# Nanobody variants against a Mov34/MPN/PAD-1 family protein

Target, a Mov34/MPN/PAD-1 family protein from Pseudomonadota: MNCSTQKTIGGCVVARTRIVIPPAIWLAGLTELHRRGGEPHESGAFLLGKSENGKSVVSRWVFYDELDPNAYSTGVCVLYAESFDRLWSLCRKAGLAVIADVHTHPGSPTQSHSDRTNPMVSTAGHTALIIPNFACGPYWRHKLGVYRYEGDHQWTNLSGWRARGLLKTGTFR

Starting nanobody binder, numbered sequentially along the chain: QVQLQESGGGLVQPGGSLRLSCAASGTDIDLFSLGWYRQAPGKERELVASITVFDDTKYAESVEGRFTISRDNVKNTLYLQMNSLKPEDTAMYYCRDISIISWGQGTQVTVSS

Folding the sequences together gives this model.
């Protein structure tokens, strides 16, 4: 069962929110994304945090292979119901919610057909991030794929300058 | 934010054993995936062992079968039991939350005859 995040803190997913990722947490997680994927496969994670007044501050990553050791065995990120049960249990225990999901691409951060039709989180208003170049860096906000799920396999592309008001990552300035 | 403090290092003969401790404060240790890393002189830090929040463990090939990572949630402490120690295990050992870059002072392990 997926939890709706239209609830306050303590819900499972928070949608339609500004996202702040502290610099140290952002860099650490991107470094781990690269290490866990290694070339040539993608890797991914959920970003967990707390929300107040329409702003969500990310405090930790939960990598897909922590939820399922075989998450990357097919070459792309795949999680099943058991993995989501683990995720929700952690969220409840820690008092955190899923703020976004993140995964890597070999090259361009452009959302693929598979990404569009297989949302990792299917709550309308949820934010998905795509990191180019297997997260090898450099890590610039304007080089990220930023997408908002609208339901029914529909997405709003918020990449580039559009992300300025939505997403604040760990780079200064 | 969790604060981690390593201890238990020392000088030990080859074939000996040592148990490292990583005491956590500021939050419950069972809310995090944790790891032990080591850095020998002139080398990069490497992951030695990890334990996820779900108690799934992983080990570097060089230590598998000899080292055991574990967590005591009552004492809020992560452990690394190191058996059958070899000179190449000599390094500074660190524990950390694997989802955040944060390094403590570490604890030195020296294996020599």
């Amino acid at each position: 069962m997926n939890c709706s995040t239209q609830k306050t803190i303590g819900g499972c997913v928070v949608a339609r929110t500004r996202i702040v990722i502290p610099p140290a947490i952002w860099l650490a997680g991107l470094t781990e994304l690269h290490r866990r994927g290694g070339e040539p496969h993608e890797s991914g994670a959920f970003l967990l945090g707390k929300s107040e007044n329409g702003k969500s501050v990310v405090s930790r990553w939960v990598f897909y292979d922590e939820l399922d050791p075989n998450a990357y065995s097919t070459g792309v990120c795949v999680l099943y119901a058991e993995s989501f049960d683990r995720l929700w249990s952690l969220c409840r225990k820690a008092g955190l919610a899923v703020i976004a999901d993140v995964h890597t691409h070999p090259g361009s951060p452009t959302q693929s057909h598979s990404d569009r039709t297989n949302p990792m989180v299917s709550t309308a208003g949820h934010t998905a991030l795509i990191i180019p170049n297997f997260a090898c860096g450099p890590y610039w906000r304007h080089k990220l794929g930023v997408y908002r799920y609208e339901g029914d396999h529909q997405w709003t592309n918020l990449s580039g300058w559009r992300a300025r008001g939505l997403l604040k990552t760990g780079t200064f300035r | 934010q969790v604060q981690l403090q390593e201890s238990g290092g020392g000088l030990v003969q080859p074939g000996g054993s040592l148990r490292l401790s990583c005491a956590a404060s500021g939050t419950d240790i069972d809310l995090f995936s944790l790891g032990w890393y080591r850095q020998a002189p002139g080398k990069e830090r490497e992951l030695v062992a990890s334990i996820t929040v779900f108690d799934d463990t992983k080990y570097a090939e060089s230590v598998e079968g000899r080292f055991t990572i574990s967590r005591d949630n009552v004492k809020n402490t992560l452990y690394l039991q190191m058996n059958s120690l070899k000179p190449e295990d000599t390094a500074m050992y660190y524990c950390r939350d694997i989802s955040i870059i944060s390094w403590g002072q570490g604890t030195q392990v020296t294996v020599s005859s």

All structures and changes in binding were computed, not measured.

## L31A

Owing to L31A, the predicted complex weakened greatly. Binder Leu31, in CDR1, had rested against target Lys93 and Ala94 and made a backbone hydrogen bond to target Arg60. With alanine, the binder could not be placed reliably. Alanine retains the backbone groups, so the missing hydrophobic bulk was the likelier cause. The starting design remained the current lead.

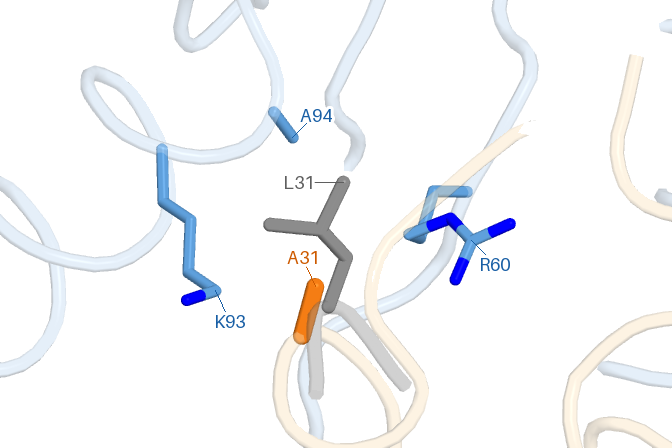
L31A, with the old side chain in gray, the new one in orange, and target Arg60, Lys93 and Ala94 in blue. These views use one predicted model apiece and draw its polar contacts as dashes; the text follows the consensus of the predictions, so the two can differ.

## I101L

The model suggested that I101L left affinity higher than before. In CDR3, Ile101 had lain against target Leu27 and Ala28. Leu101 met target Ala24 instead, and binder Ile98 gained contact with target Trp61. These side chains differ in branching rather than size, which pointed to a better fit of shape. This variant became the current lead.

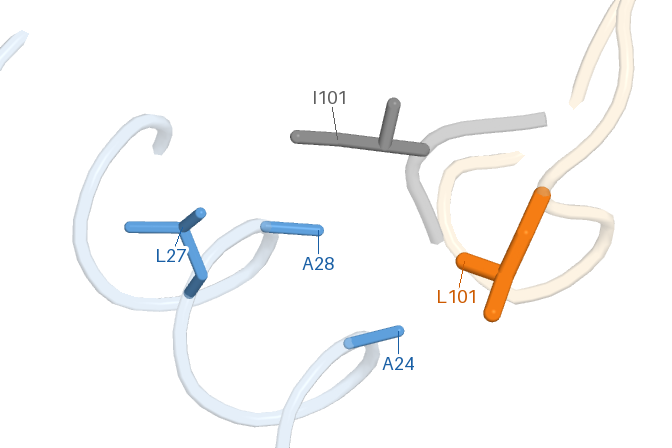
I101L beside target Ala24, Leu27 and Ala28.

## I100Y

Introducing I100Y into the binder lowered its predicted affinity. Ile100, in CDR3, had made no lasting contact, whereas tyrosine reached target Ile25 and Arg60 and hydrogen-bonded to the backbone of target Ser59 and Arg60. The binder shifted, bringing its Phe32 against Arg60 but separating its Val53 from target Leu90 and its Ile98 from target Glu32. The salt bridge from binder Lys58 to target Asp65 also broke. The losses apparently outweighed the gains, and the variant was dropped.

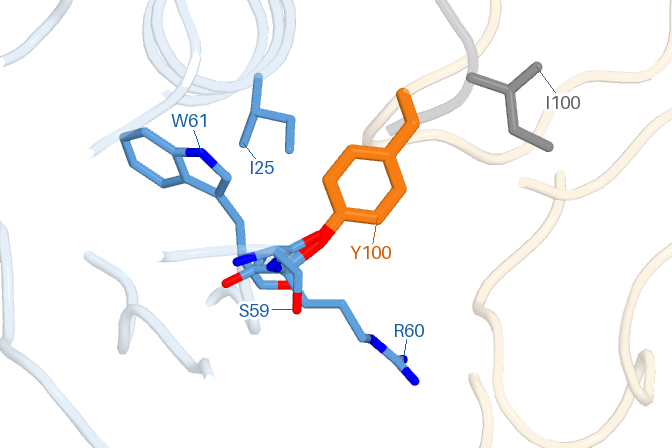
I100Y near target Ile25, Ser59, Arg60 and Trp61, with the old binder laid onto the new pose.

## D56V+I98E+S99D

Owing to D56V+I98E+S99D, the modelled complex became much weaker, with no dependable binding geometry. In CDR2, Asp56 had formed a salt bridge with target Arg86, which valine cannot do. In CDR3, Ile98 had contacted target Glu32, Trp61 and Phe63, probably poor surroundings for a negative charge, while Ser99 had grazed target Ser59 and Arg60. Any of the replacements could have contributed, and none was kept.

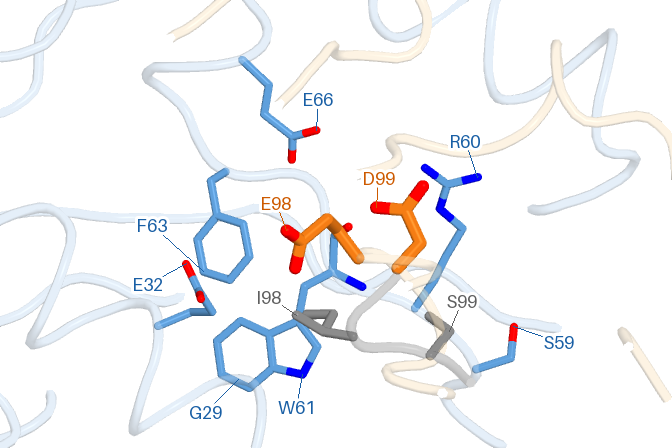
I98E and S99D laid onto the earlier pose, near target Glu32, Arg60, Trp61, Phe63 and Glu66.

## S99D

The model suggested that S99D alone left affinity far lower. Binder Ser99 had only brushed target Ser59 and Arg60, yet aspartate left the binder without a trustworthy placement. Such light contacts did not explain the loss, though repulsion from nearby target Glu66 was a possibility. The current lead was unchanged.

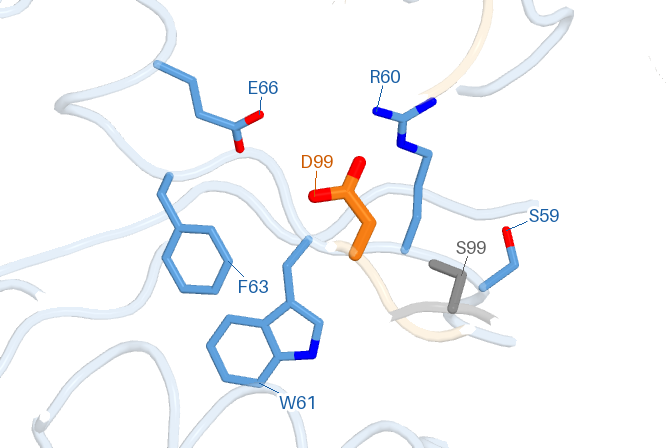
S99D laid onto the earlier pose, near target Ser59, Arg60, Trp61 and Glu66.

## S33Y

Introducing S33Y sharply lowered the computed affinity. Ser33, in CDR1, had hydrogen-bonded to target Glu66, and no convincing complex emerged with tyrosine. Both residues carry a hydroxyl, but tyrosine holds it at the end of a large ring that probably did not fit. Serine was retained.

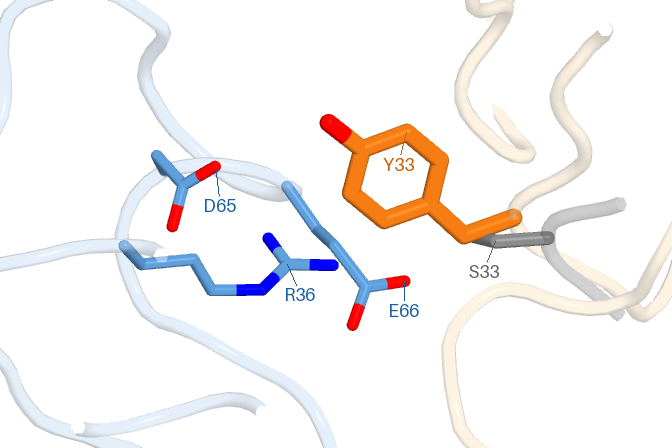
S33Y with target Arg36, Asp65 and Glu66.

## F32Q+I98G+L101R

Owing to F32Q+I98G+L101R, the complex was predicted to weaken severely, and its arrangement became uncertain. Binder Phe32 had skimmed target Arg60, binder Ile98 had sat against target Glu32, Trp61 and Phe63, and binder Leu101 had met target Ala24. Removing these hydrophobic side chains together plausibly undid the packing, although their separate effects were unknown. The variant was set aside.

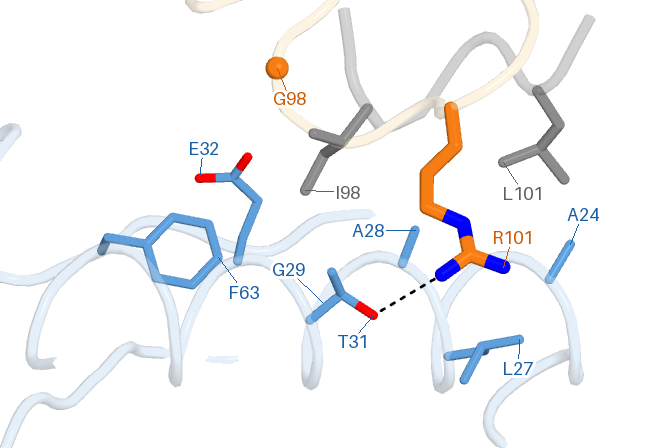
I98G and L101R with target Ala24, Leu27, Ala28, Glu32 and Phe63.

## I98F+S99N+I100Y

The model suggested that I98F+S99N+I100Y left affinity far higher than before. Binder Phe98 kept isoleucine's contact with target Glu32, though not with Trp61 or Phe63. Where serine had hardly engaged, binder Asn99 settled against target Arg60 and Trp61 and hydrogen-bonded to the Trp61 backbone. Binder Tyr100 lightly met target Ile25, Ala28 and Ser59. Elsewhere, binder Arg96 gained a salt bridge with target Glu32, and binder Leu101 moved from target Ala24 to Leu27 and Ala28.

A neutral amide suits the exposed backbone of a strand, but no single replacement could be credited. I100Y had been unfavorable alone, so its effect may have depended on its neighbors. All three were carried into the current lead.

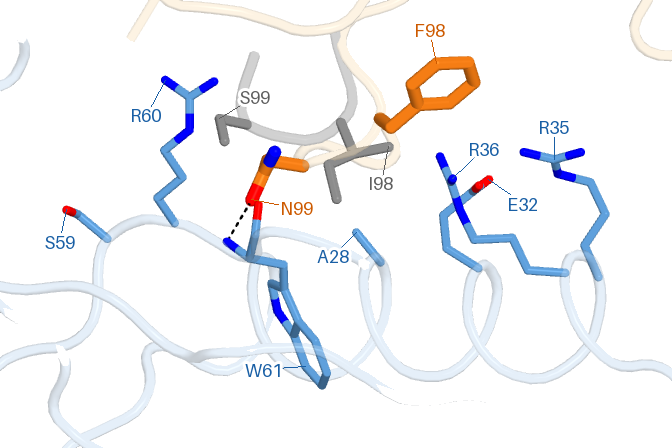
I98F and S99N with target Glu32, Ser59, Arg60 and Trp61.

## F32L

Introducing F32L into CDR1 raised the predicted affinity. Phe32 had by now been leaning on target Arg60, which leucine scarcely reached. Meanwhile, binder Phe54 gained contacts with target Glu66 and Leu90, and binder Tyr100 with target Ala24. The smaller side chain may have let the other loops settle more closely. This became the current lead.

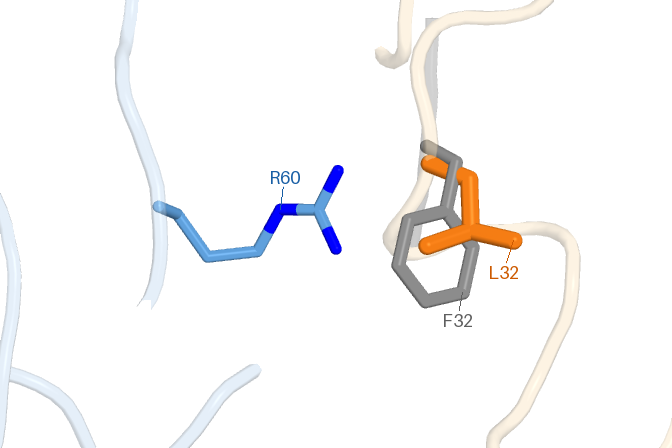
F32L beside target Arg60.

## D28V

With D28V, the modelled complex stayed about as strong as before. Neither aspartate nor valine at this CDR1 position made a persistent contact with the target, which probably explained why removing the charge mattered so little. The replacement was not carried forward.

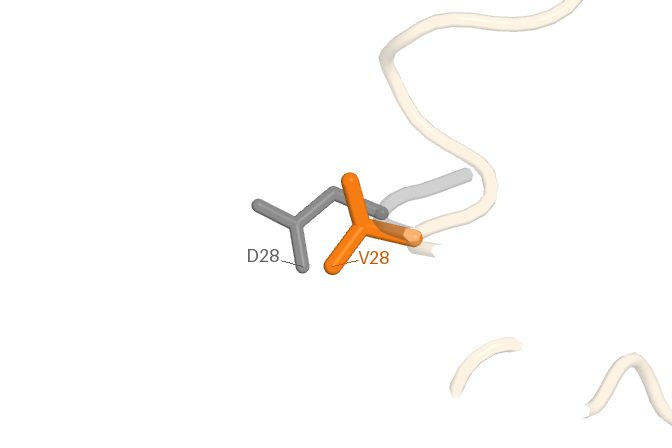
D28V, with no target residue close enough to be drawn.

## D30S

The model suggested that D30S left affinity roughly where it was. Asp30, in CDR1, had held target Lys93 through a salt bridge and a backbone hydrogen bond. Serine still hydrogen-bonded to that lysine, so a neutral polar partner seemed sufficient. The current lead kept Asp30.

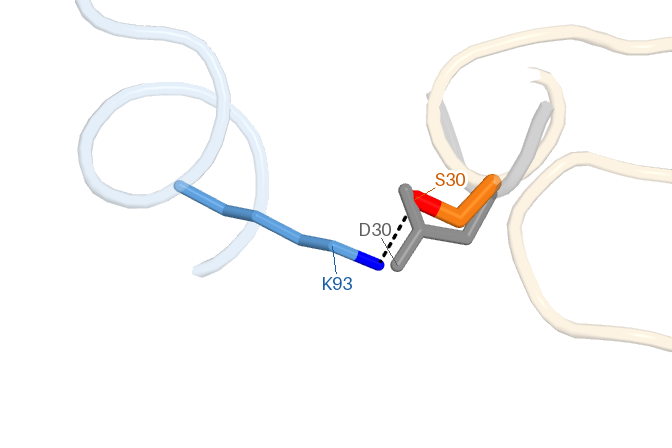
D30S beside target Lys93.

## L32F+R96T+D97W

Introducing L32F+R96T+D97W greatly lowered the expected affinity. Binder Phe32 returned to target Arg60, but in CDR3 the salt bridge from Asp97 to that arginine disappeared, as did the faint contact of Arg96 with target Ala28 and Glu32. Neither Thr96 nor Trp97 engaged the target steadily.

Binder Leu31 gained a backbone hydrogen bond to Arg60, while binder Phe54, Asn99 and Tyr100 lost packing against target Glu66, Trp61 and Ala24, respectively. Reversing F32L and losing the charge pair may both have contributed. The variant was dropped.

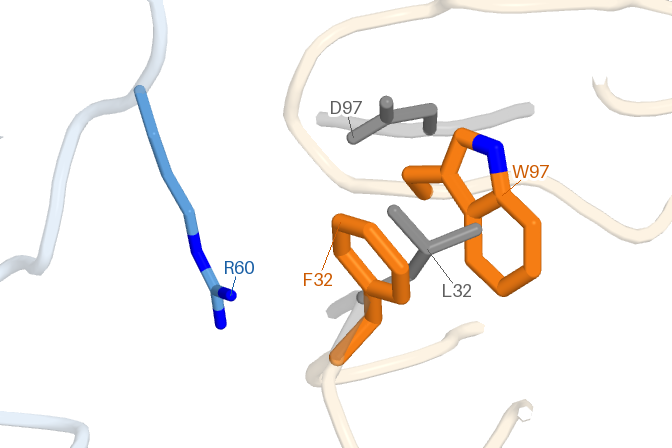
L32F and D97W around target Arg60.

## F54Y

Owing to F54Y, the predicted complex strengthened. Phe54, in CDR2, had lain among target Glu66, Leu67, Arg86 and Leu90. Tyrosine stayed against Arg86 and Leu90 and added a hydrogen bond to the Arg86 backbone.

The pose shifted as well. Binder Leu31 gained a backbone hydrogen bond to target Arg60, binder Ser33 came against target Glu66, and framework Tyr37 hydrogen-bonded to target Arg35. Salt bridges from binder Asp30 to target Lys93 and from binder Asp97 to target Arg60 were lost, as was Leu31's contact with target Ala94. The added hydroxyl seemed to favor a better seating overall, and this became the current lead.

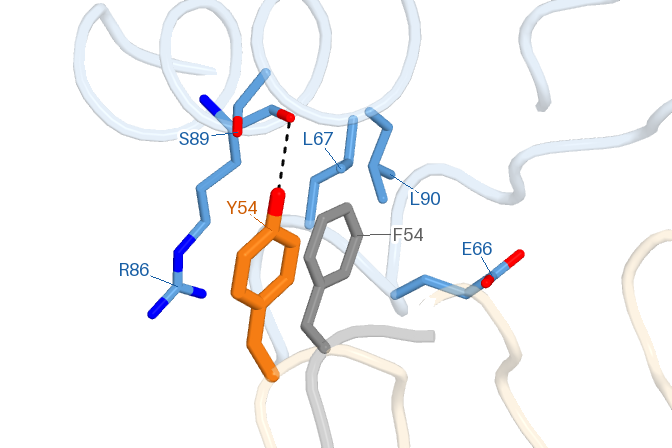
F54Y with target Glu66, Leu67, Arg86, Ser89 and Leu90.

## Y100S

The model suggested that Y100S left affinity much lower. Binder Tyr100 had been resting on target Ser59 and Arg60, whereas serine only grazed target Ala28. Binder Asn99 lost its hydrogen bond to Arg60, and binder Tyr54 and Leu101 parted from target Leu90 and Ile25, respectively. In this version of CDR3, the ring appeared to brace the wider interface, and it was retained.

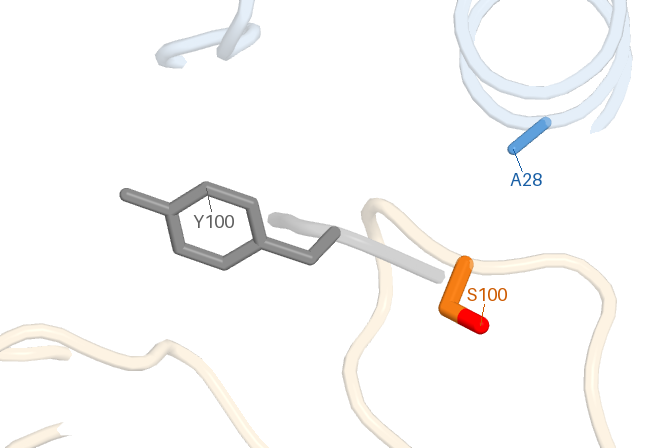
Y100S near target Ala28, with the old binder laid onto the new pose.

## L101F

Introducing L101F kept the computed affinity about the same. Binder Leu101 had contacted target Ile25, Ala28 and Trp61, and phenylalanine extended this patch to Gly29 and Phe63. However, the hydrogen bond from binder Tyr37 to target Arg35 was lost, perhaps cancelling the extra packing. The current lead kept leucine.

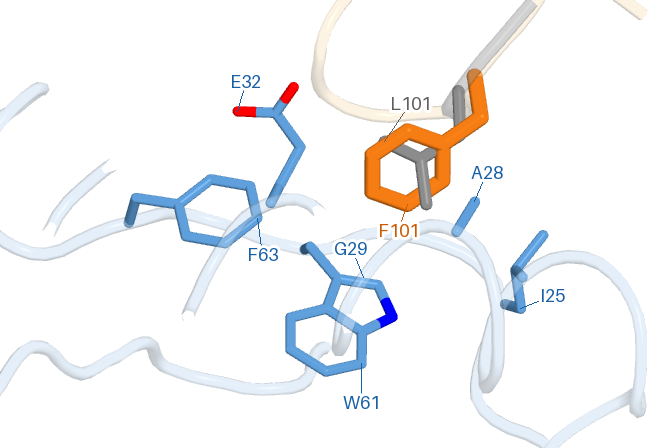
L101F among target Ile25, Ala28, Gly29, Trp61 and Phe63.

## T52R+Y54L+Y100N

Owing to T52R+Y54L+Y100N, the modelled complex weakened greatly. In CDR2, Arg52 kept threonine's contact with target Glu66, reached target Pro69 and hydrogen-bonded to the backbone of target Asp65. Binder Leu54 still met target Arg86, but lacked tyrosine's hydrogen bond and its contact with target Leu90. Binder Asn100 only skimmed target Ile25, Ser59 and Arg60.

Binder Thr27 gained a hydrogen bond to Arg60 as binder Leu31 lost its own, and binder Val53 and Asp56 left target Leu90 and Pro69, respectively. Removing both aromatic rings was a plausible cause, though not an isolated one. The variant was set aside.

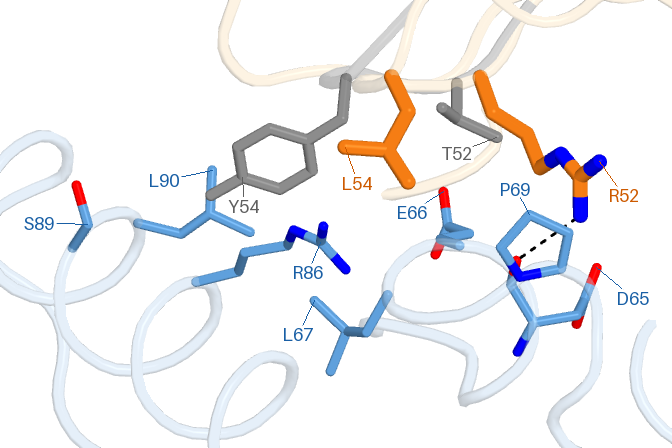
Y54L and T52R with target Asp65, Glu66, Pro69, Arg86 and Leu90.

## N99H

The model suggested that N99H left affinity far lower than before. Like asparagine, binder His99 hydrogen-bonded to target Arg60 and Glu66, lay against Arg60 and paired backbone to backbone with target Trp61. It lacked asparagine's side-chain hydrogen bond to the Trp61 backbone. Binder Val53 and Tyr54 also lost target Leu90, although binder Arg96 gained a salt bridge with target Glu32. The bulkier ring probably could not match the amide's geometry. The current lead was unchanged.

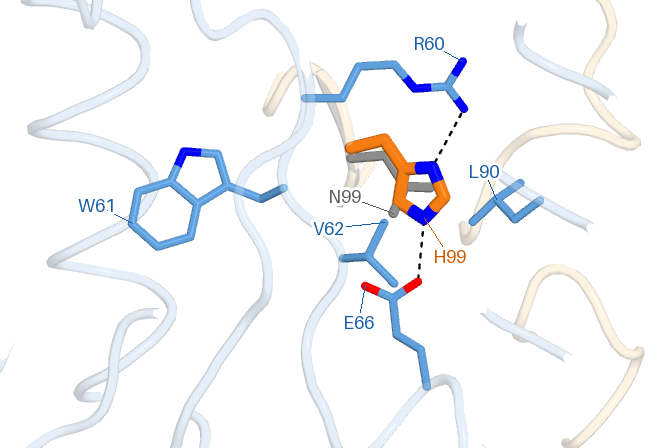
N99H with target Arg60, Trp61, Glu66 and Leu90.

## I101L+I98F+S99N+I100Y+F32L+F54Y

The best design overall was the one reached with F54Y. It was predicted to bind far better than the starting nanobody, and its interface was modelled with confidence.

Final sequence: QVQLQESGGGLVQPGGSLRLSCAASGTDIDLLSLGWYRQAPGKERELVASITVYDDTKYAESVEGRFTISRDNVKNTLYLQMNSLKPEDTAMYYCRDFNYLSWGQGTQVTVSS

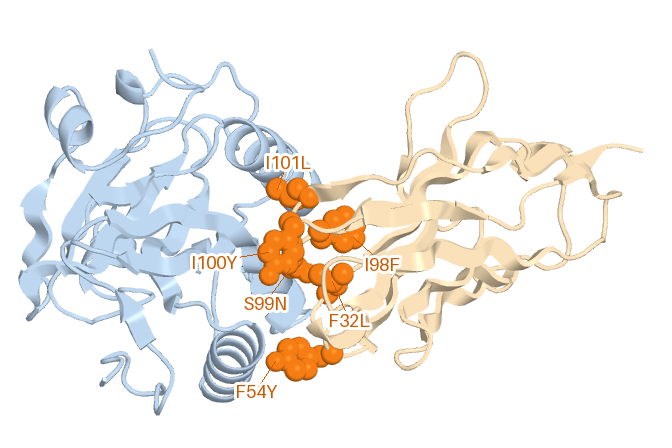
The final complex, with the target in pale blue, the binder in pale orange and the side chains that differ from the start as orange spheres.

## What the predictions favored

Along the target strand from Ser59 to Trp61, the predictions favored a neutral amide at binder position 99, able to hydrogen-bond to the backbone. It was flanked by Phe98, against target Glu32, and Tyr100, which was favored only once its neighbors had changed too. Binder position 101 suited leucine or phenylalanine against target Ile25, Ala28 and Trp61.

At the target helix bearing Arg86, Leu90 and Lys93, they favored a ring with a hydroxyl at binder position 54, with hydrophobic Val53 and Leu31 alongside. Target Asp65 and Glu66 were met by the binder's positive Lys58 and its small, polar Ser33 and Thr52. Leucine was preferred to phenylalanine at binder position 32, while positions 28 and 30 tolerated losing their charge.

The predictions argued against shrinking binder Leu31 or Tyr100, putting a bulky ring at position 33, or placing aspartate or histidine at 99. Variants that lost contact with target Leu90 consistently had lower predicted affinity, even when they gained contacts elsewhere.